Interviewer: The target is a MoaD/ThiS family protein from Methanomicrobiaceae: MPGLRPSACDDGGDQSMKIHIRAFARFREDFGERTDLTVPDACTLPDALRELTALKGHPETLFDDDGAVKDFVLVMVGGERLAPEDRHARLLAEGDEIVIYPPVSGG

The starting nanobody, numbered sequentially along its chain, is: QVQLVESGGGLVQPGGRLRLSCAASGFTSPILIMQWYRQSPGTERELVAAIILAFGPTDYGDSVKGRFTISRDNAKTTVYLEMNSLKPEDTATYYCSAHVKLTDYWGRGTQVTVSS

Predicted complex (target, then binder):
């Protein structure tokens, strides 16, 4: 059976890169403060976050029912905030740092 | 010459308050996150408070939530930790940290001692 997994990053491909995830608040509790991932060169932001949840659990914490990263999660890549509409196809680069922060509650 | 300089530590009685400051200088890349950690002898460093400098969201350790407040100055070069209702358990060396991309920079720490 062919092992095509376009949404999941796997370090069994041709070229790979290292990326870093920094999690805050309750995300720190669920995913750990810092996680290093080795991902394929064509890995997107959502794919990297999917790999994080595959390793650490809690996919419902980051993803909505449609499989997209929840709009109200704060996501930064390389120090730049990514608006929800820019996340779906955002390609990552070697050494990128993804910062995730849960929504700031009104209470 | 990257520097993080903590100040404001000292000896205070239980129930008292202190305000720690951390002044950042010499950074050529934007600081993304400023943080306070603390460590008592024989323990691991624990997160006290953090702030994402550009946008303002904060994070607090459970033991200090509601008692401590992290804030930043308008220039985003100094962060503060306002510590209220201090307890003996808060006795520790408090370290300022600046997160720049993949690198954490650390200050030397400032001692806070809460004792009668």
């Amino acid at each position: 059976m062919p092992g095509l997994r376009p949404s999941a990053c796997d370090d069994g491909g041709d070229q790979s890169m290292k990326i870093h995830i920094r999690a805050f608040a309750r995300f720190r509790e669920d995913f750990g403060e810092r996680t290093d991932l080795t991902v394929p060169d064509a890995c997107t932001l959502p794919d990297a976050l999917r790999e994080l949840t595959a390793l650490k659990g809690h996919p419902e914490t980051l993803f909505d029912d449609d499989g997209a990263v929840k709009d109200f999660v704060l996501v930064m890549v390389g120090g730049e905030r990514l608006a929800p509409e820019d996340r779906h196809a955002r390609l990552l680069a070697e050494g990128d740092e993804i910062v995730i922060y849960p929504p700031v509650s009104g209470g | 010459q990257v520097q993080l300089v903590e100040s404001g530590g000292g000896l205070v009685q239980p129930g008292g308050r202190l305000r720690l400051s951390c002044a950042a200088s010499g950074f050529t890349s934007p600081i993304l996150i400023m943080q306070w950690y603390r460590q008592s002898p024989g323990t691991e460093r624990e997160l006290v408070a953090a702030i994402i400098l550009a946008f303002g969201p904060t994070d607090y350790g459970d033991s200090v939530k509601g008692r401590f407040t992290i804030s930043r100055d308008n220039a985003k070069t100094t962060v503060y930790l306002e510590m209220n209702s201090l307890k003996p358990e808060d006795t520790a060396t408090y370290y300022c940290s600046a997160h720049v991309k993949l690198t954490d920079y650390w200050g030397r720490g400032t001692q806070v001692t809460v004792s009668s």

Designer: Every structure and every shift in binding here comes from prediction, not measurement.

Interviewer: What happens when the binder's Ile33 goes to Gln and Asp59 to Tyr?

Designer: Predicted binding is greatly reduced. In the starting design, Ile33 in CDR1 rests against target Phe24, and Asp59 in CDR2 against target Ala25. The variant cannot be placed reliably. A polar amide may suit the aromatic ring poorly, or tyrosine may be too bulky.

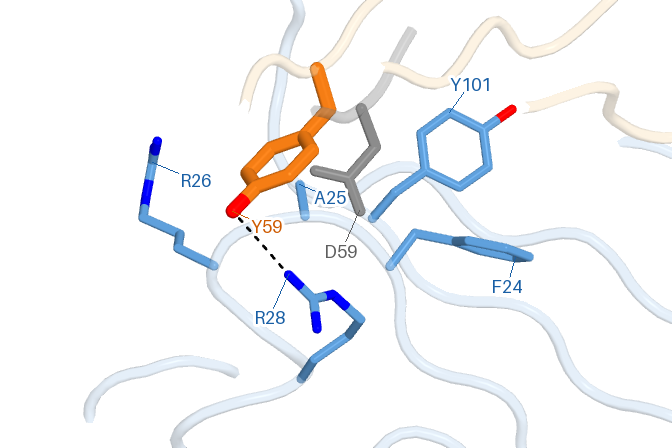
Binder Asp59 to Tyr near target Phe24, Ala25 and Arg28, with the old side chain gray, the new one orange and target residues blue. Throughout, dashed lines are the polar contacts of just the one model drawn; the discussion ignores those that don't recur across predictions.

Interviewer: How about Leu32 to Met, Phe55 to Ile and Lys101 to Asn?

Designer: Predicted binding is greatly improved, and this becomes the parent sequence. Met32 keeps leucine's contact with target Gly79, position 55 moves from target Arg81 to the nonpolar Leu74, and Asn101 gives up a faint touch on target Glu97. Binder Ile52 and Asp59 gain target Phe24, and binder Tyr37 hydrogen-bonds to target Arg34, though some contact with target Tyr101 and Val104 goes. No single change can take the credit.

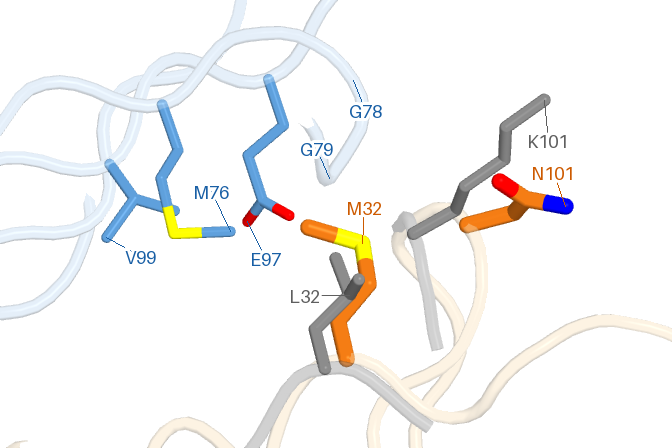
Binder Leu32 to Met and Lys101 to Asn, with target Met76, Gly79 and Glu97.

Interviewer: And Ile33 to Thr, Ala50 to Val and Thr58 to Phe?

Designer: Predicted binding is sharply reduced. In the parent sequence, Ile33 and Ala50 both meet target Phe24, while the backbone of Thr58 hydrogen-bonds to target Tyr101. No dependable complex emerges for the variant. Shrinking one neighbor of Phe24 while enlarging another may spoil the fit around its ring.

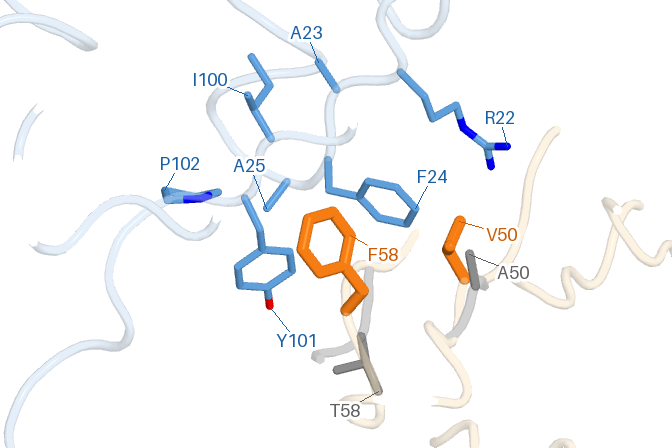
Binder Thr58 to Phe and Ala50 to Val, overlaid on the parent pose near target Phe24 and Tyr101.

Interviewer: What about Thr58 to Arg with Asp59 to Thr?

Designer: Again, predicted binding is much reduced. Asp59 makes a salt bridge with target Arg28 and a hydrogen bond to the backbone of target Ala25. Neutral threonine loses both and bonds to target Tyr101 instead, which Arg58 only grazes. The binder shifts, losing hydrogen bonds to target Arg22 and Arg34. The carboxylate may help hold it in register.

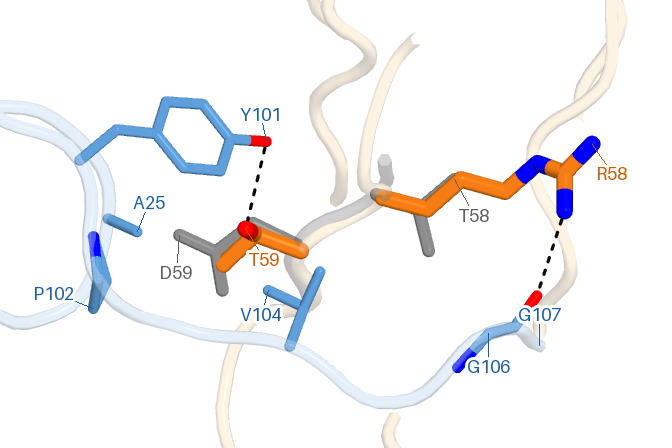
Binder Asp59 to Thr and Thr58 to Arg near target Ala25 and Tyr101, with the old binder overlaid on the new pose.

Interviewer: Suppose Ala50 goes to Val and Asp104 to Arg?

Designer: That variant's predicted binding is heavily reduced, and its position is uncertain. Asp104 in CDR3 pairs with target Arg34, so arginine would replace attraction with repulsion. Valine may also crowd target Phe24, which the smaller alanine touches.

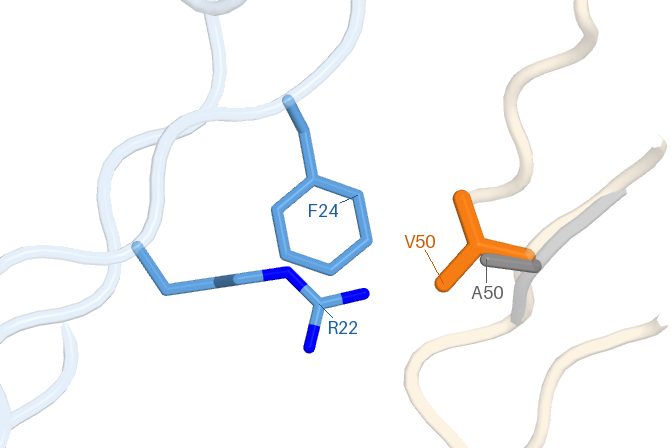
Binder Ala50 to Val, overlaid on the parent pose beside target Arg22 and Phe24.

Interviewer: What do Ile31 to Val and Pro57 to Glu do?

Designer: Predicted binding is improved, so both enter the parent sequence. Position 31 has no lasting target contact either way. Glu57 in CDR2 keeps proline's contact with target Tyr101 and adds Val104, while binder Ile55 leaves target Leu74. No new salt bridge appears, so any benefit from glutamate may come from its reach.

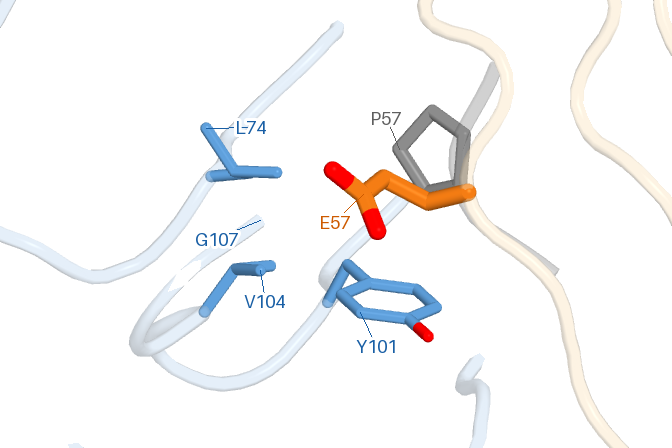
Binder Pro57 to Glu, with target Leu74, Tyr101 and Val104.

Interviewer: Next, Ala54 to Val and Asn101 to Arg?

Designer: Here predicted binding is reduced. Neither original residue holds a steady target contact. Val54 reaches target Met76 and Arg101 brushes target Glu97, but the salt bridge from framework Lys65 to target Glu29 disappears. That loss may outweigh the added contact.

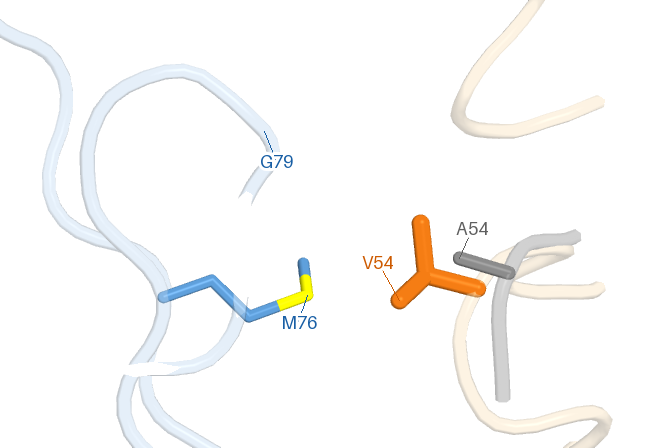
Binder Ala54 to Val, with target Met76 and Gly79.

Interviewer: And Glu57 to Phe, also with Asn101 to Arg?

Designer: Predicted binding is improved, giving a new parent sequence. Where glutamate meets only target Tyr101 and Val104, phenylalanine also covers Phe24, Ala25, Pro102 and Ser105, a largely nonpolar patch suited to an aromatic ring. Binder Ile55 gains target Tyr101, while Thr58 loses its backbone bond there. Binder Arg101 stays clear of the target, so Phe57 is the likelier cause, though it is not isolated.

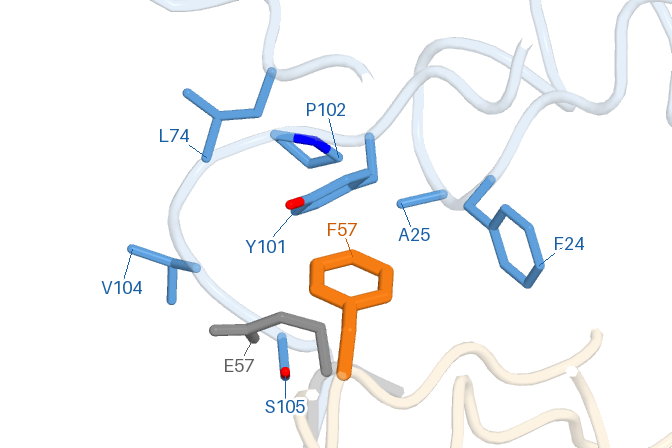
Binder Glu57 to Phe among target Phe24, Tyr101, Pro102 and Val104.

Interviewer: How does the variant with Asp59 to Tyr and Asp104 to Glu fare?

Designer: Predicted binding is greatly reduced, with no trustworthy arrangement. Both aspartates pair with target arginines, Asp59 with Arg28 and Asp104 with Arg34. Glutamate keeps the charge at greater length, whereas tyrosine removes it and adds bulk. Tyr59 is my stronger suspect.

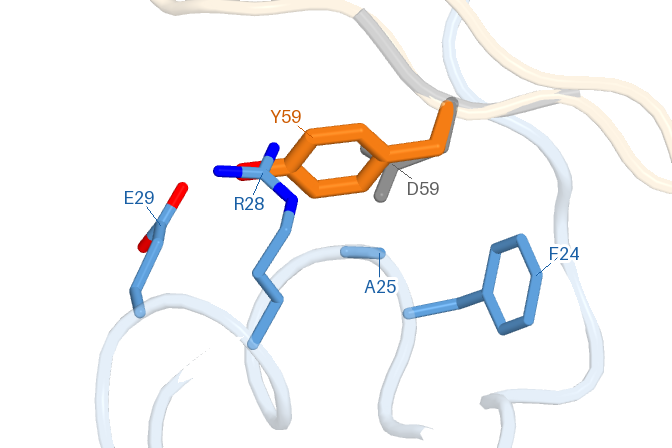
Binder Asp59 to Tyr, overlaid on the parent pose near target Phe24, Ala25 and Arg28.

Interviewer: What of Ile55 to Tyr, Phe57 to Glu and Leu102 to Gly?

Designer: The result is much reduced predicted binding and no settled complex. Ile55 and Phe57 lie against target Tyr101, and Leu102 in CDR3 against target His20 and Glu97. Glu57 is compatible with an earlier parent sequence, so the damage probably also involves the bulkier Tyr55 or the missing leucine side chain.

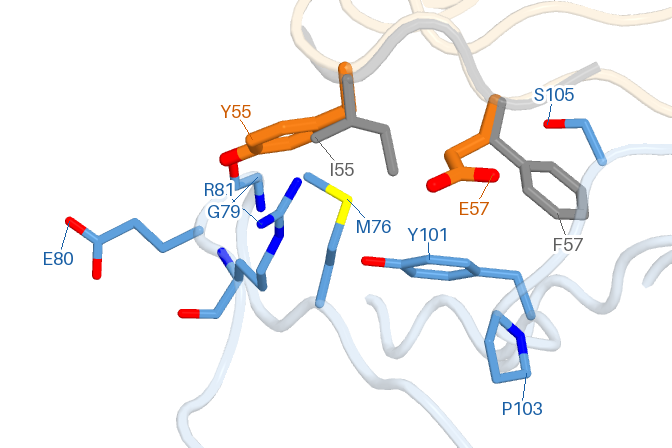
Binder Phe57 to Glu and Ile55 to Tyr, overlaid on the parent pose near target Met76, Arg81 and Tyr101.

Interviewer: Then Ile52 to Phe, Phe57 to Leu and His99 to Asn?

Designer: Predicted binding is strongly reduced. Ile52 sits among target Phe24, Met76 and Tyr101, Phe57 covers the adjoining patch, and His99 hydrogen-bonds to target Glu97. The variant's placement is too doubtful to read. Phenylalanine might overfill the space at 52, while the smaller replacements might fall short of their partners.

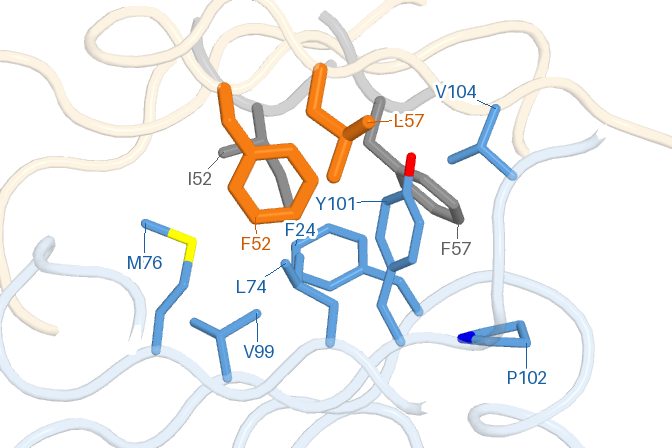
Binder Phe57 to Leu and Ile52 to Phe, with target Phe24, Met76 and Tyr101.

Interviewer: What comes of Gln35 to Tyr, Asp59 to Glu and Leu102 to Gln?

Designer: Predicted binding is reduced by a wide margin. Tyr35 preserves the hydrogen bond to target Arg22. Glu59 keeps the salt bridge to target Arg28 but loses the backbone bond to target Ala25, suggesting that length matters as well as charge. Gln102 trades target His20 and Glu97 for Gly95, and the binder's Lys65 bridge breaks. New contacts with Arg22 apparently do not compensate.

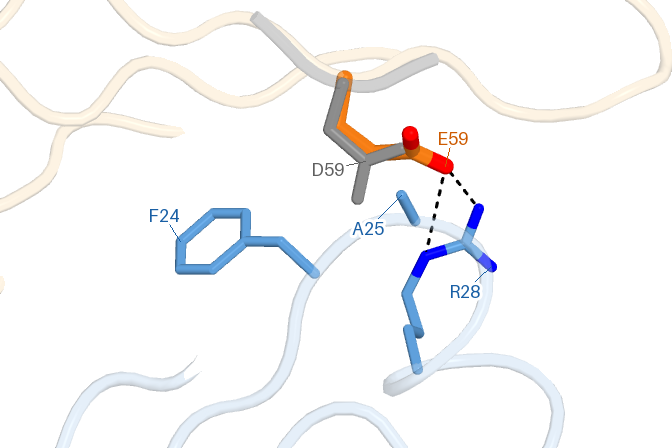
Binder Asp59 to Glu beside target Phe24, Ala25 and Arg28.

Interviewer: And Ala50 to Arg with Gly56 to Leu?

Designer: This variant has far reduced predicted binding and no convincing fit. Ala50 lightly touches target Arg22 and Phe24, and Gly56 skims target Ser105. Arginine would bring bulk and positive charge beside another arginine, and leucine could restrict the CDR2 loop.

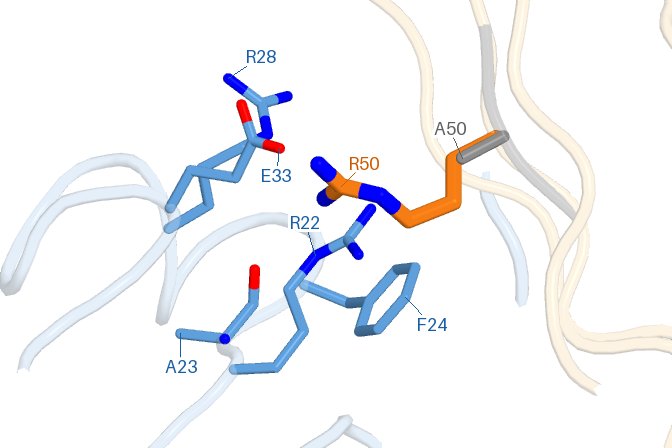
Binder Ala50 to Arg, overlaid on the parent pose near target Arg22 and Phe24.

Interviewer: What about Gly56 to Ser and Leu102 to Val?

Designer: Predicted binding is essentially unchanged, and the parent sequence stays. Ser56 loses the faint contact with target Ser105, and binder Phe57 slips off target Ala25. Val102 still meets target His20 and Glu97, so a smaller branched side chain seems adequate there.

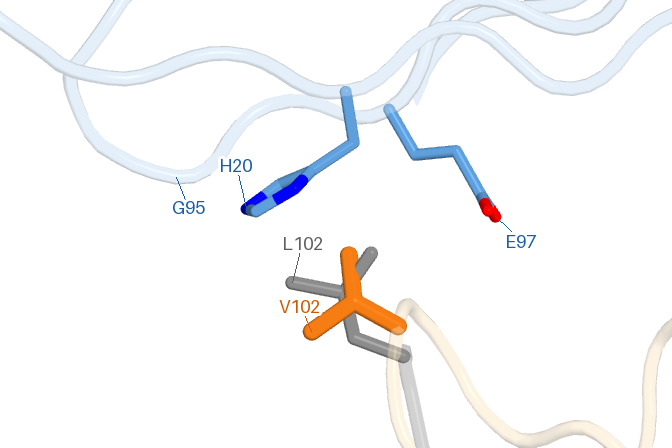
Binder Leu102 to Val, with target His20, Gly95 and Glu97.

Interviewer: How do Ile55 to Leu, Asp59 to Glu and His99 to Phe turn out?

Designer: Predicted binding is severely reduced, leaving the binder's position unresolved. Phenylalanine cannot make histidine's hydrogen bond to target Glu97, and glutamate may again miss the backbone of target Ala25. Leucine reshapes the side chain facing target Tyr101. Their effects cannot be separated.

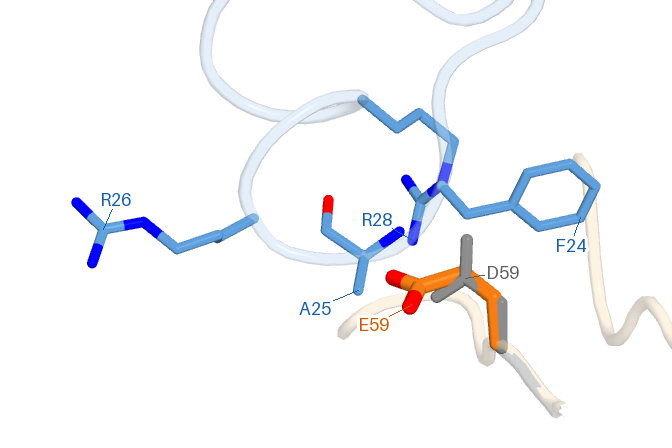
Binder Asp59 to Glu, overlaid on the parent pose near target Ala25 and Arg28.

Interviewer: And Phe57 to Leu with Leu102 to Gly?

Designer: Predicted binding is reduced. Of the patch that phenylalanine covers, Leu57 keeps only target Tyr101, and Gly102 scarcely reaches target His20 and Glu97. Binder Ile52 and Ile55 lose target Tyr101, and the Lys65 bridge goes, although Ile55 regains target Leu74 and Thr58 its earlier backbone bond. The complex still holds together, so the larger losses with Leu57 or Gly102 probably involve their companion changes.

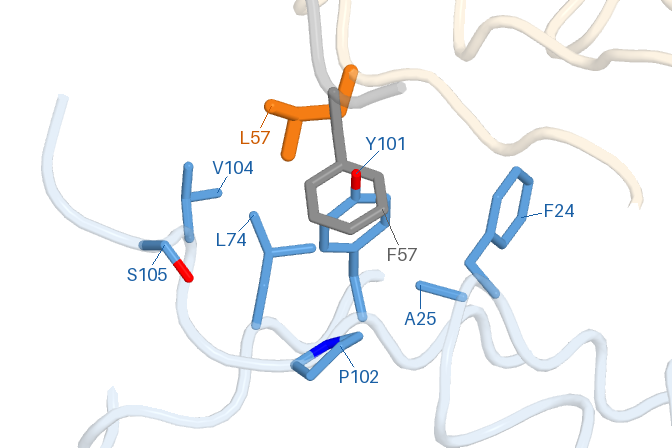
Binder Phe57 to Leu among target Phe24, Tyr101, Pro102 and Val104.

Interviewer: Which design is best overall?

Designer: The one carrying Ile31 to Val, Leu32 to Met, Phe55 to Ile, Pro57 to Phe and Lys101 to Arg. Its modelled interface is confident, and predicted binding is greatly improved over the start: QVQLVESGGGLVQPGGRLRLSCAASGFTSPVMIMQWYRQSPGTERELVAAIILAIGFTDYGDSVKGRFTISRDNAKTTVYLEMNSLKPEDTATYYCSAHVRLTDYWGRGTQVTVSS

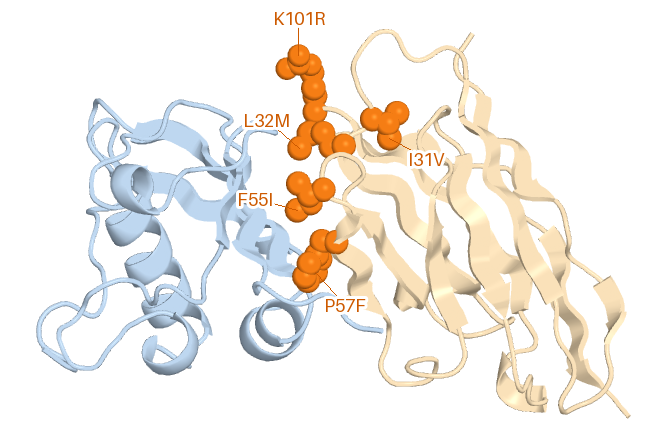
The final complex, with the target pale blue, the binder pale orange and side chains that differ from the start as orange spheres.

Interviewer: What does this target want from a binder?

Designer: The predictions favor nonpolar cover over target Phe24 and Tyr101, supplied by isoleucines at binder positions 33, 52 and 55 and an aromatic ring at 57, with a small residue at 50. Binder position 102 takes leucine or valine against target His20 and Glu97.

Around that core they favor matched polar partners: binder Asp59 with target Arg28 and the Ala25 backbone, binder Asp104 and Tyr37 with target Arg34, binder Gln35 with target Arg22, binder His99 with target Glu97, and binder Lys65 with target Glu29.

They disfavor replacing Asp59, even with glutamate, putting polar residues at 33, enlarging 50 or 52, stripping 102 to glycine, and facing the target's arginines with positive charge. Since every variant combines changes, each of these preferences remains an inference.